Antibody variants against a glutaredoxin domain-containing protein

The starting design is an antibody Fv modelled against a glutaredoxin domain-containing protein from commelinids, with its heavy and light chains on neighbouring patches. All structures here are predictions, and each effect on binding is computed from the modelled interface rather than measured.

Target sequence: MGAAALSIDGAEEAPEERVGRLIQENPAVIFSRRGCCMSHVMKRLLAAVGAHPAAIELEEADEEKAAAAAGGGGLPTLFVGGVAVGGLEGLVGLHLRDHLVPMLREAGALRS

Starting design: VH: QVQLVQSGAEVKKPGSSVKVSCKASGYTYTSYIFSWVRQAPGQGLEWMGRINPYRGVTNYAQKFQGRVTITADKSTSTAYMELSSLRSEDTAVYYCARGLGGSPTPGGLAYWGQGTTVTVSS VL: QSVLTQPPSASGTPGQRVTISCSGSSSNDDGPFVNWYQQLPGTAPKLLIYDDDKRPRGVPDRFSGSKSGTSASLAISGLQSEDEADYYCAALDLSRLRLVFGGGIKLTVL

Numbering is sequential along each chain, and binder residues are marked heavy or light. Heavy Tyr32, Ile33, Asn52 and Tyr54 gather around Gln24 on a target helix, while heavy Arg55 rests on target Pro27. Heavy Arg50 hydrogen-bonds to the backbone of target Gly81, and heavy Asn59 to target Glu106. Heavy Pro106 and light Leu92, Leu94 and Leu97 cover a largely nonpolar patch around target Val83 and Met103.

What does heavy G102P, in CDR-H3, do to the starting design?

Result: It scores far above the start and is carried forward. The glycine only grazes target Gly20, Ile23 and Ala69, whereas proline packs against them and its backbone hydrogen-bonds to target Gln24. Heavy Thr28 and Ser31 also engage target Glu17, though heavy Tyr32 loses its backbone bond to target Gln24. The ring probably adds nonpolar surface while stiffening the loop.

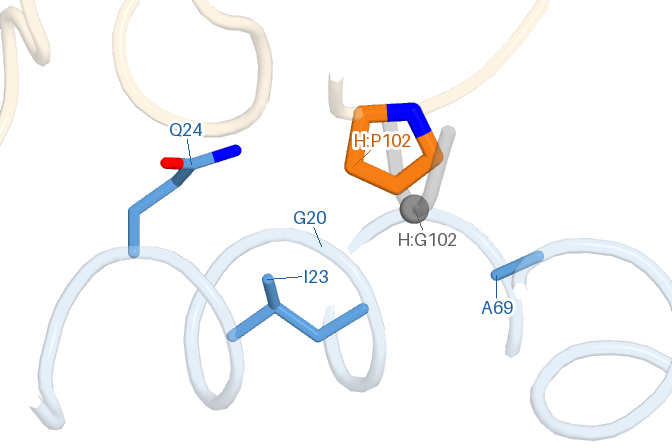
Heavy G102P near target Gly20, Ile23, Gln24 and Ala69, with the old side chain gray, the new one orange and target residues blue. The close-ups each come from a single predicted structure, whose polar contacts are dashed; the discussion ignores those that don't recur across predictions.

How does heavy Y32D, in CDR-H1, fare?

Result: It is predicted to bind far more weakly than the best design so far. In that design the tyrosine hydrogen-bonds to target Glu16; with aspartate, the binder cannot be placed reliably. A shorter, negative side chain would plausibly lose this bond and repel the glutamate.

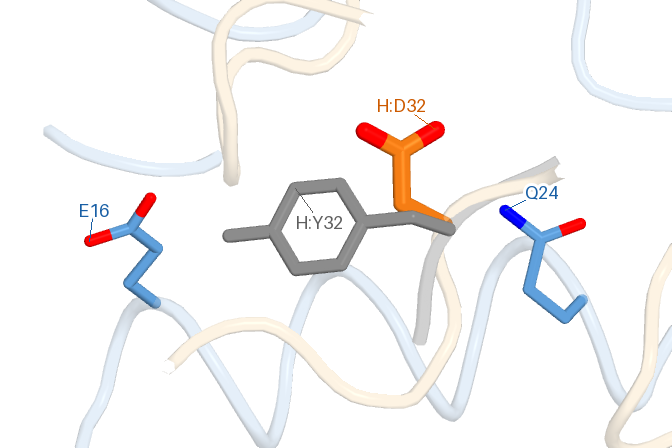
Heavy Y32D laid onto the earlier pose, with target Glu16 and Gln24.

What follows from light D51L + S95L?

Result: By the model, this variant is much less likely to bind. Light Asp51 in CDR-L2 only brushes target Gly71, while light Ser95 in CDR-L3 lies against target His99. Replacing these polar residues with leucines leaves no trustworthy pose, so the contacts cannot show which mutation is responsible.

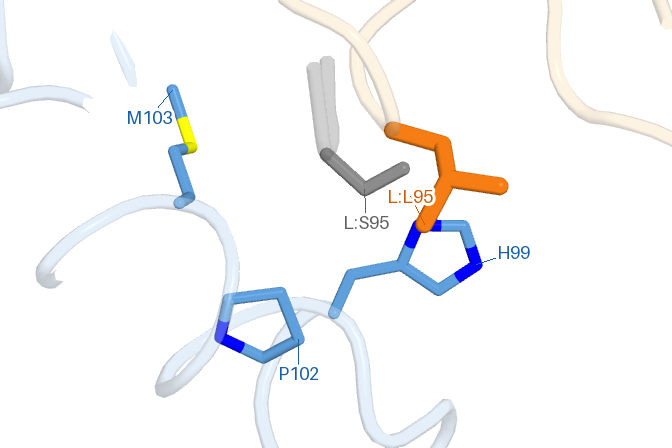
Light S95L with target His99, Pro102 and Met103.

What happens with heavy P106L, in CDR-H3?

Result: The mutation is predicted to destabilize the complex greatly. In the best design so far, the proline nestles against target Ala70, Gly71 and Ala84, and the leucine variant finds no dependable placement. Both side chains are nonpolar, so the ring's compact shape or its backbone restraint probably matters.

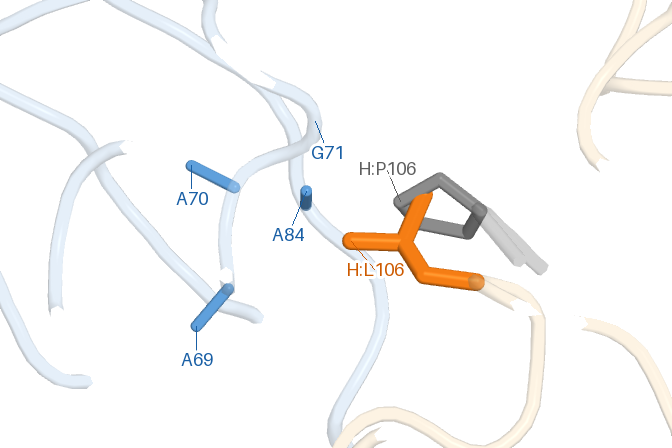
Heavy P106L with target Ala69, Ala70, Gly71 and Ala84.

How does heavy S31R + F34Y, in CDR-H1, compare?

Result: It scores below the best design so far. Heavy Ser31 sits against target Gly20 and hydrogen-bonds to target Gln24 and the backbone of target Glu17. Arginine instead forms a salt bridge with target Glu13 but lies close to the like charge of target Arg21, and heavy Thr28 lets go of target Glu17. Heavy position 34 makes no steady contact either way, which points to the arginine without proving it responsible.

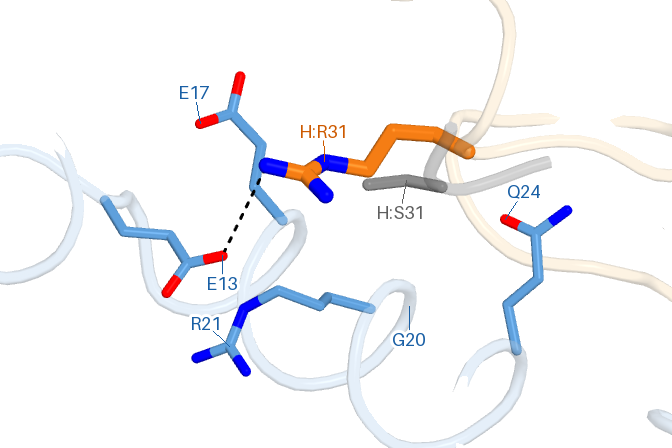
Heavy S31R with target Glu13, Glu17, Gly20, Arg21 and Gln24.

What is the effect of heavy Y54E + light L97D?

Result: Predicted binding is far weaker, and no reliable pose emerges. Before the change, heavy Tyr54 in CDR-H2 lies across target Arg21, Gln24 and Glu25, and light Leu97 in CDR-L3 fits among target Val83, Met103, Glu106 and Ala107. Each mutation trades packing surface for a negative charge near a target glutamate, so either could explain the loss.

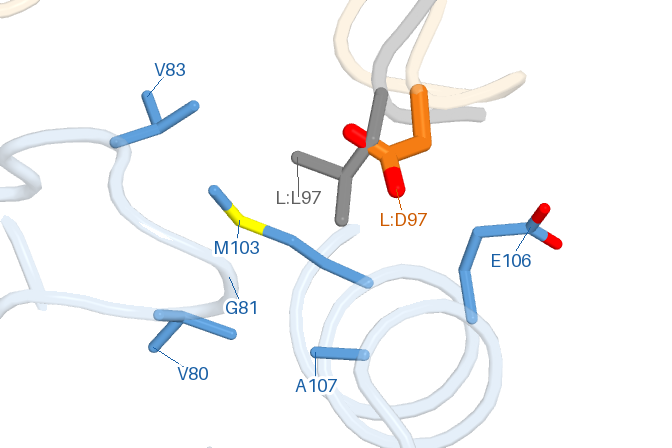
Light L97D laid onto the earlier pose, with target Val83, Met103, Glu106 and Ala107.

Where does heavy R55N, in CDR-H2, rank?

Result: It scores far below the best design so far. Arginine stretches along target Gln24, Glu25 and Pro27, while asparagine scarcely reaches the first of these. Heavy Ser31 and Pro102 also lose packing. The long side chain seems to brace the binder where the target helix gives way to a loop.

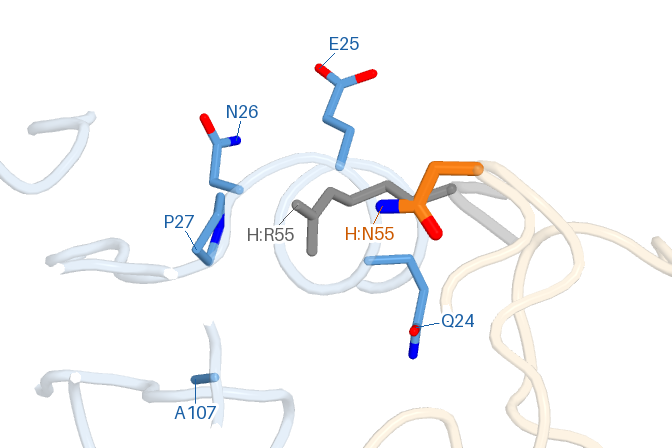
Heavy R55N with target Gln24, Glu25 and Pro27.

What does heavy P102Q + T105Q do in CDR-H3?

Result: The pair is predicted to destabilize the complex. Heavy Gln102 only skims target Ala68 and Ala69, giving up the proline's packing, and heavy Thr28 and Ser31 lose their hold on target Glu17. Heavy position 105 makes marginal contact before and after. Some contacts form elsewhere, but the pattern largely reverses G102P, so losing the proline is the likelier cause.

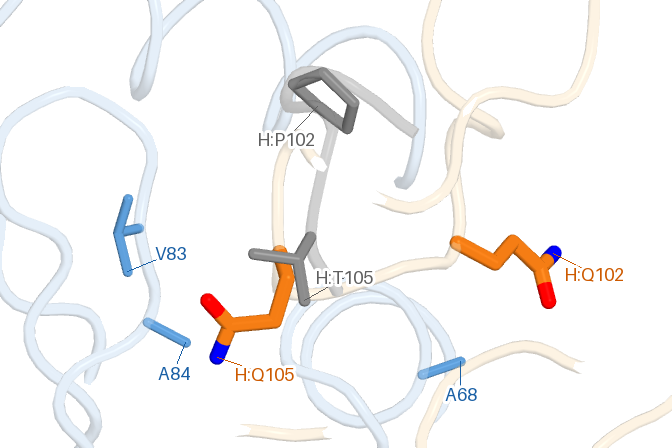
Heavy P102Q + T105Q, the old binder laid onto the new pose, with target Ala68, Val83 and Ala84.

How does the complex respond to light L97W?

Result: The model makes binding much less likely. Leucine occupies the space between target Val83, Met103, Glu106 and Ala107, but the tryptophan variant has no convincing placement. Its large, rigid ring may not fit there, despite being hydrophobic.

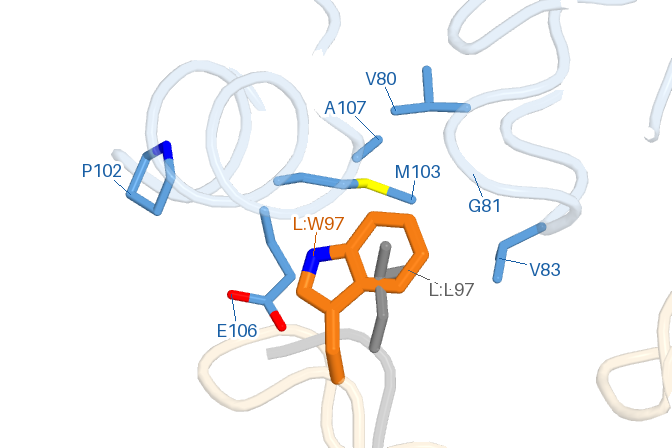
Light L97W with target Val83, Met103, Glu106 and Ala107.

What comes of heavy I33Y + light S95P?

Result: The variant is predicted to bind more tightly, and both mutations join heavy G102P. Like the isoleucine, heavy Tyr33 contacts target Gln24, but it also reaches the target loop at Gly81 and Gly82, packing there and hydrogen-bonding to the backbone, which glycines leave accessible. Light Pro95 keeps the serine's contact with target His99. Heavy Pro102 gains target Glu16 while losing target Ile23 and Gln24. The tyrosine offers the more visible explanation, though light Pro95 may also help by stiffening its loop.

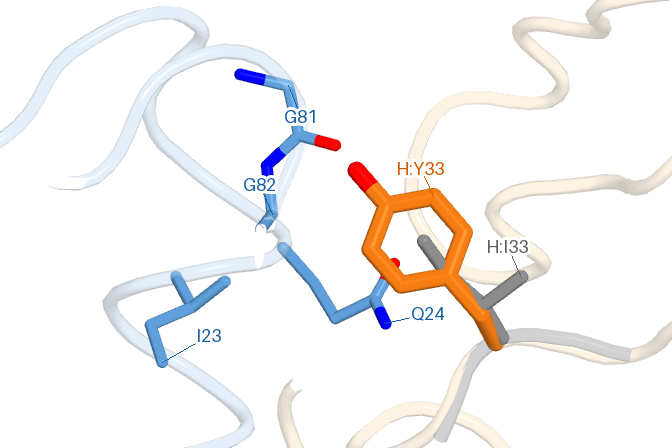
Heavy I33Y with target Ile23, Gln24, Gly81 and Gly82.

What if that design receives heavy Y33N?

Result: It scores below the best design so far. Asparagine hydrogen-bonds to target Gln24 but no longer reaches target Gly81 and Gly82, and heavy Ser31 loses target Glu17 and Gly20. With light Pro95 unchanged, this comparison favors tyrosine over asparagine, probably because it spans helix and loop.

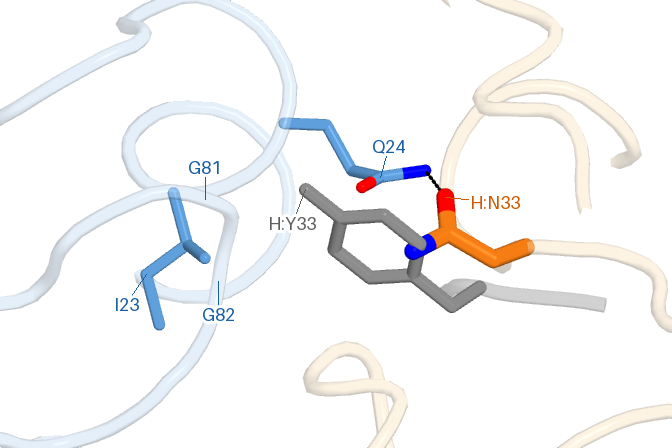
Heavy Y33N with target Ile23, Gln24, Gly81 and Gly82.

How does heavy R55N behave with heavy Tyr33 and light Pro95 present?

Result: It is predicted to bind more weakly, although the drop is smaller than before. Packing along target Gln24, Glu25 and Pro27 again shrinks to a faint touch on the glutamine, and CDR-H1 loses contacts with target Glu16 and Glu17. Arginine's reach appears useful in both backgrounds.

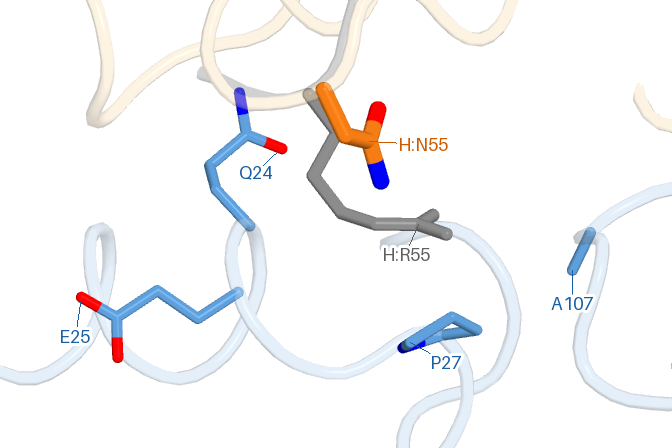
Heavy R55N with target Gln24, Glu25, Pro27 and Ala107.

What does heavy T105S change?

Result: It is predicted to stabilize the complex and is carried forward. Threonine only brushes target Gly82, Val83 and Ala84, whereas serine makes a backbone-to-backbone hydrogen bond with Ala84 on the target strand. Heavy Tyr54 and Pro102 gain contacts, while heavy Tyr33 and Arg50 give up some with target Gly81. Removing the methyl branch may let the two backbones approach more closely.

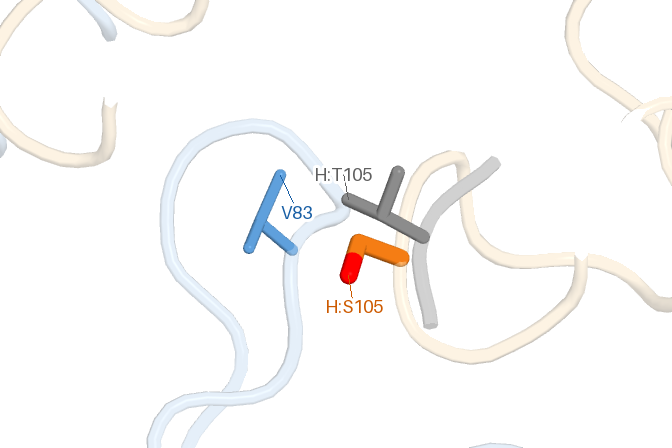
Heavy T105S with target Val83.

How does heavy T28N, in CDR-H1, compare?

Result: It scores about level with the best design so far, which keeps its threonine. Both residues rest against target Glu17, suggesting that either small polar side chain serves here.

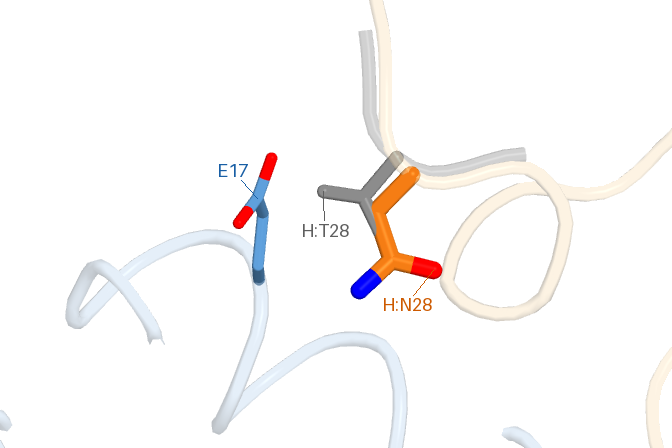
Heavy T28N with target Glu17.

What is the outcome of heavy P104T + light D29S?

Result: This variant is less likely to bind, by the model. Heavy Pro104 presses against target Gly82 and Val83, while threonine only grazes target Ala69 and Gly82. In CDR-L1, light position 29 loses its faint contact with target Arg97. Contacts with target Gly81 return, but packing on target Glu16, Glu17 and Arg21 diminishes. A looser CDR-H3 is a plausible cause, though neither mutation is tested alone.

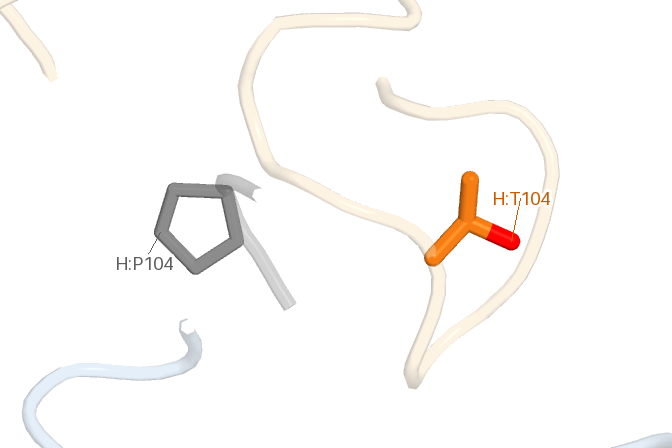
Heavy P104T, the old binder laid onto the new pose, with no target residue close enough to be drawn.

The best design overall carries heavy I33Y + G102P + T105S and light S95P. It scores far above the start, and its interface is predicted with confidence.

Final design: VH: QVQLVQSGAEVKKPGSSVKVSCKASGYTYTSYYFSWVRQAPGQGLEWMGRINPYRGVTNYAQKFQGRVTITADKSTSTAYMELSSLRSEDTAVYYCARGLGPSPSPGGLAYWGQGTTVTVSS VL: QSVLTQPPSASGTPGQRVTISCSGSSSNDDGPFVNWYQQLPGTAPKLLIYDDDKRPRGVPDRFSGSKSGTSASLAISGLQSEDEADYYCAALDLPRLRLVFGGGIKLTVL

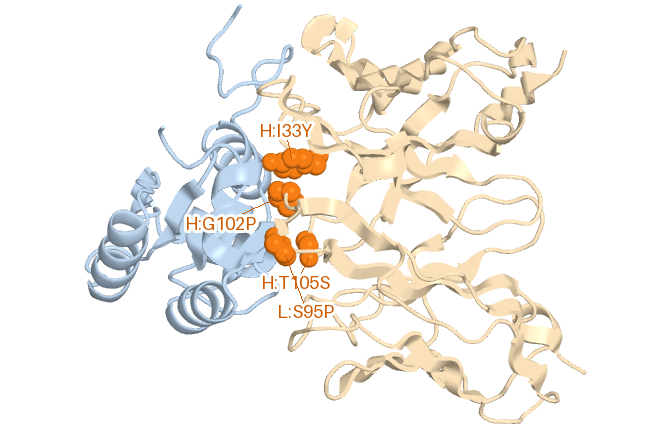
The whole final complex, with the target pale blue, the binder pale orange and side chains that differ from the start as orange spheres.

The predictions favor a binder that holds the target helix from Glu16 to Glu25 together with the target loop and strand from Gly81 to Ala84. Along the helix, they favor small polar residues at heavy 28 and 31, tyrosines at heavy 32 and 54, and a long arginine at heavy 55. Tyrosine at heavy 33 bridges to the loop. CDR-H3 does best with compact prolines at heavy 102, 104 and 106 and a small serine at heavy 105. Light Leu92, Leu94 and Leu97 cover target Val83 and Met103, while light Pro95 meets target His99 and light Asp30 forms a salt bridge with target Arg97.

The predictions disfavor aspartate at heavy 32, asparagine at heavy 33 or 55, and extra bulk at heavy 106 or light 97. Less firmly, because the evidence comes from paired mutations, they also disfavor acids at heavy 54 or light 97, arginine at heavy 31 beside target Arg21, and replacing heavy Pro104.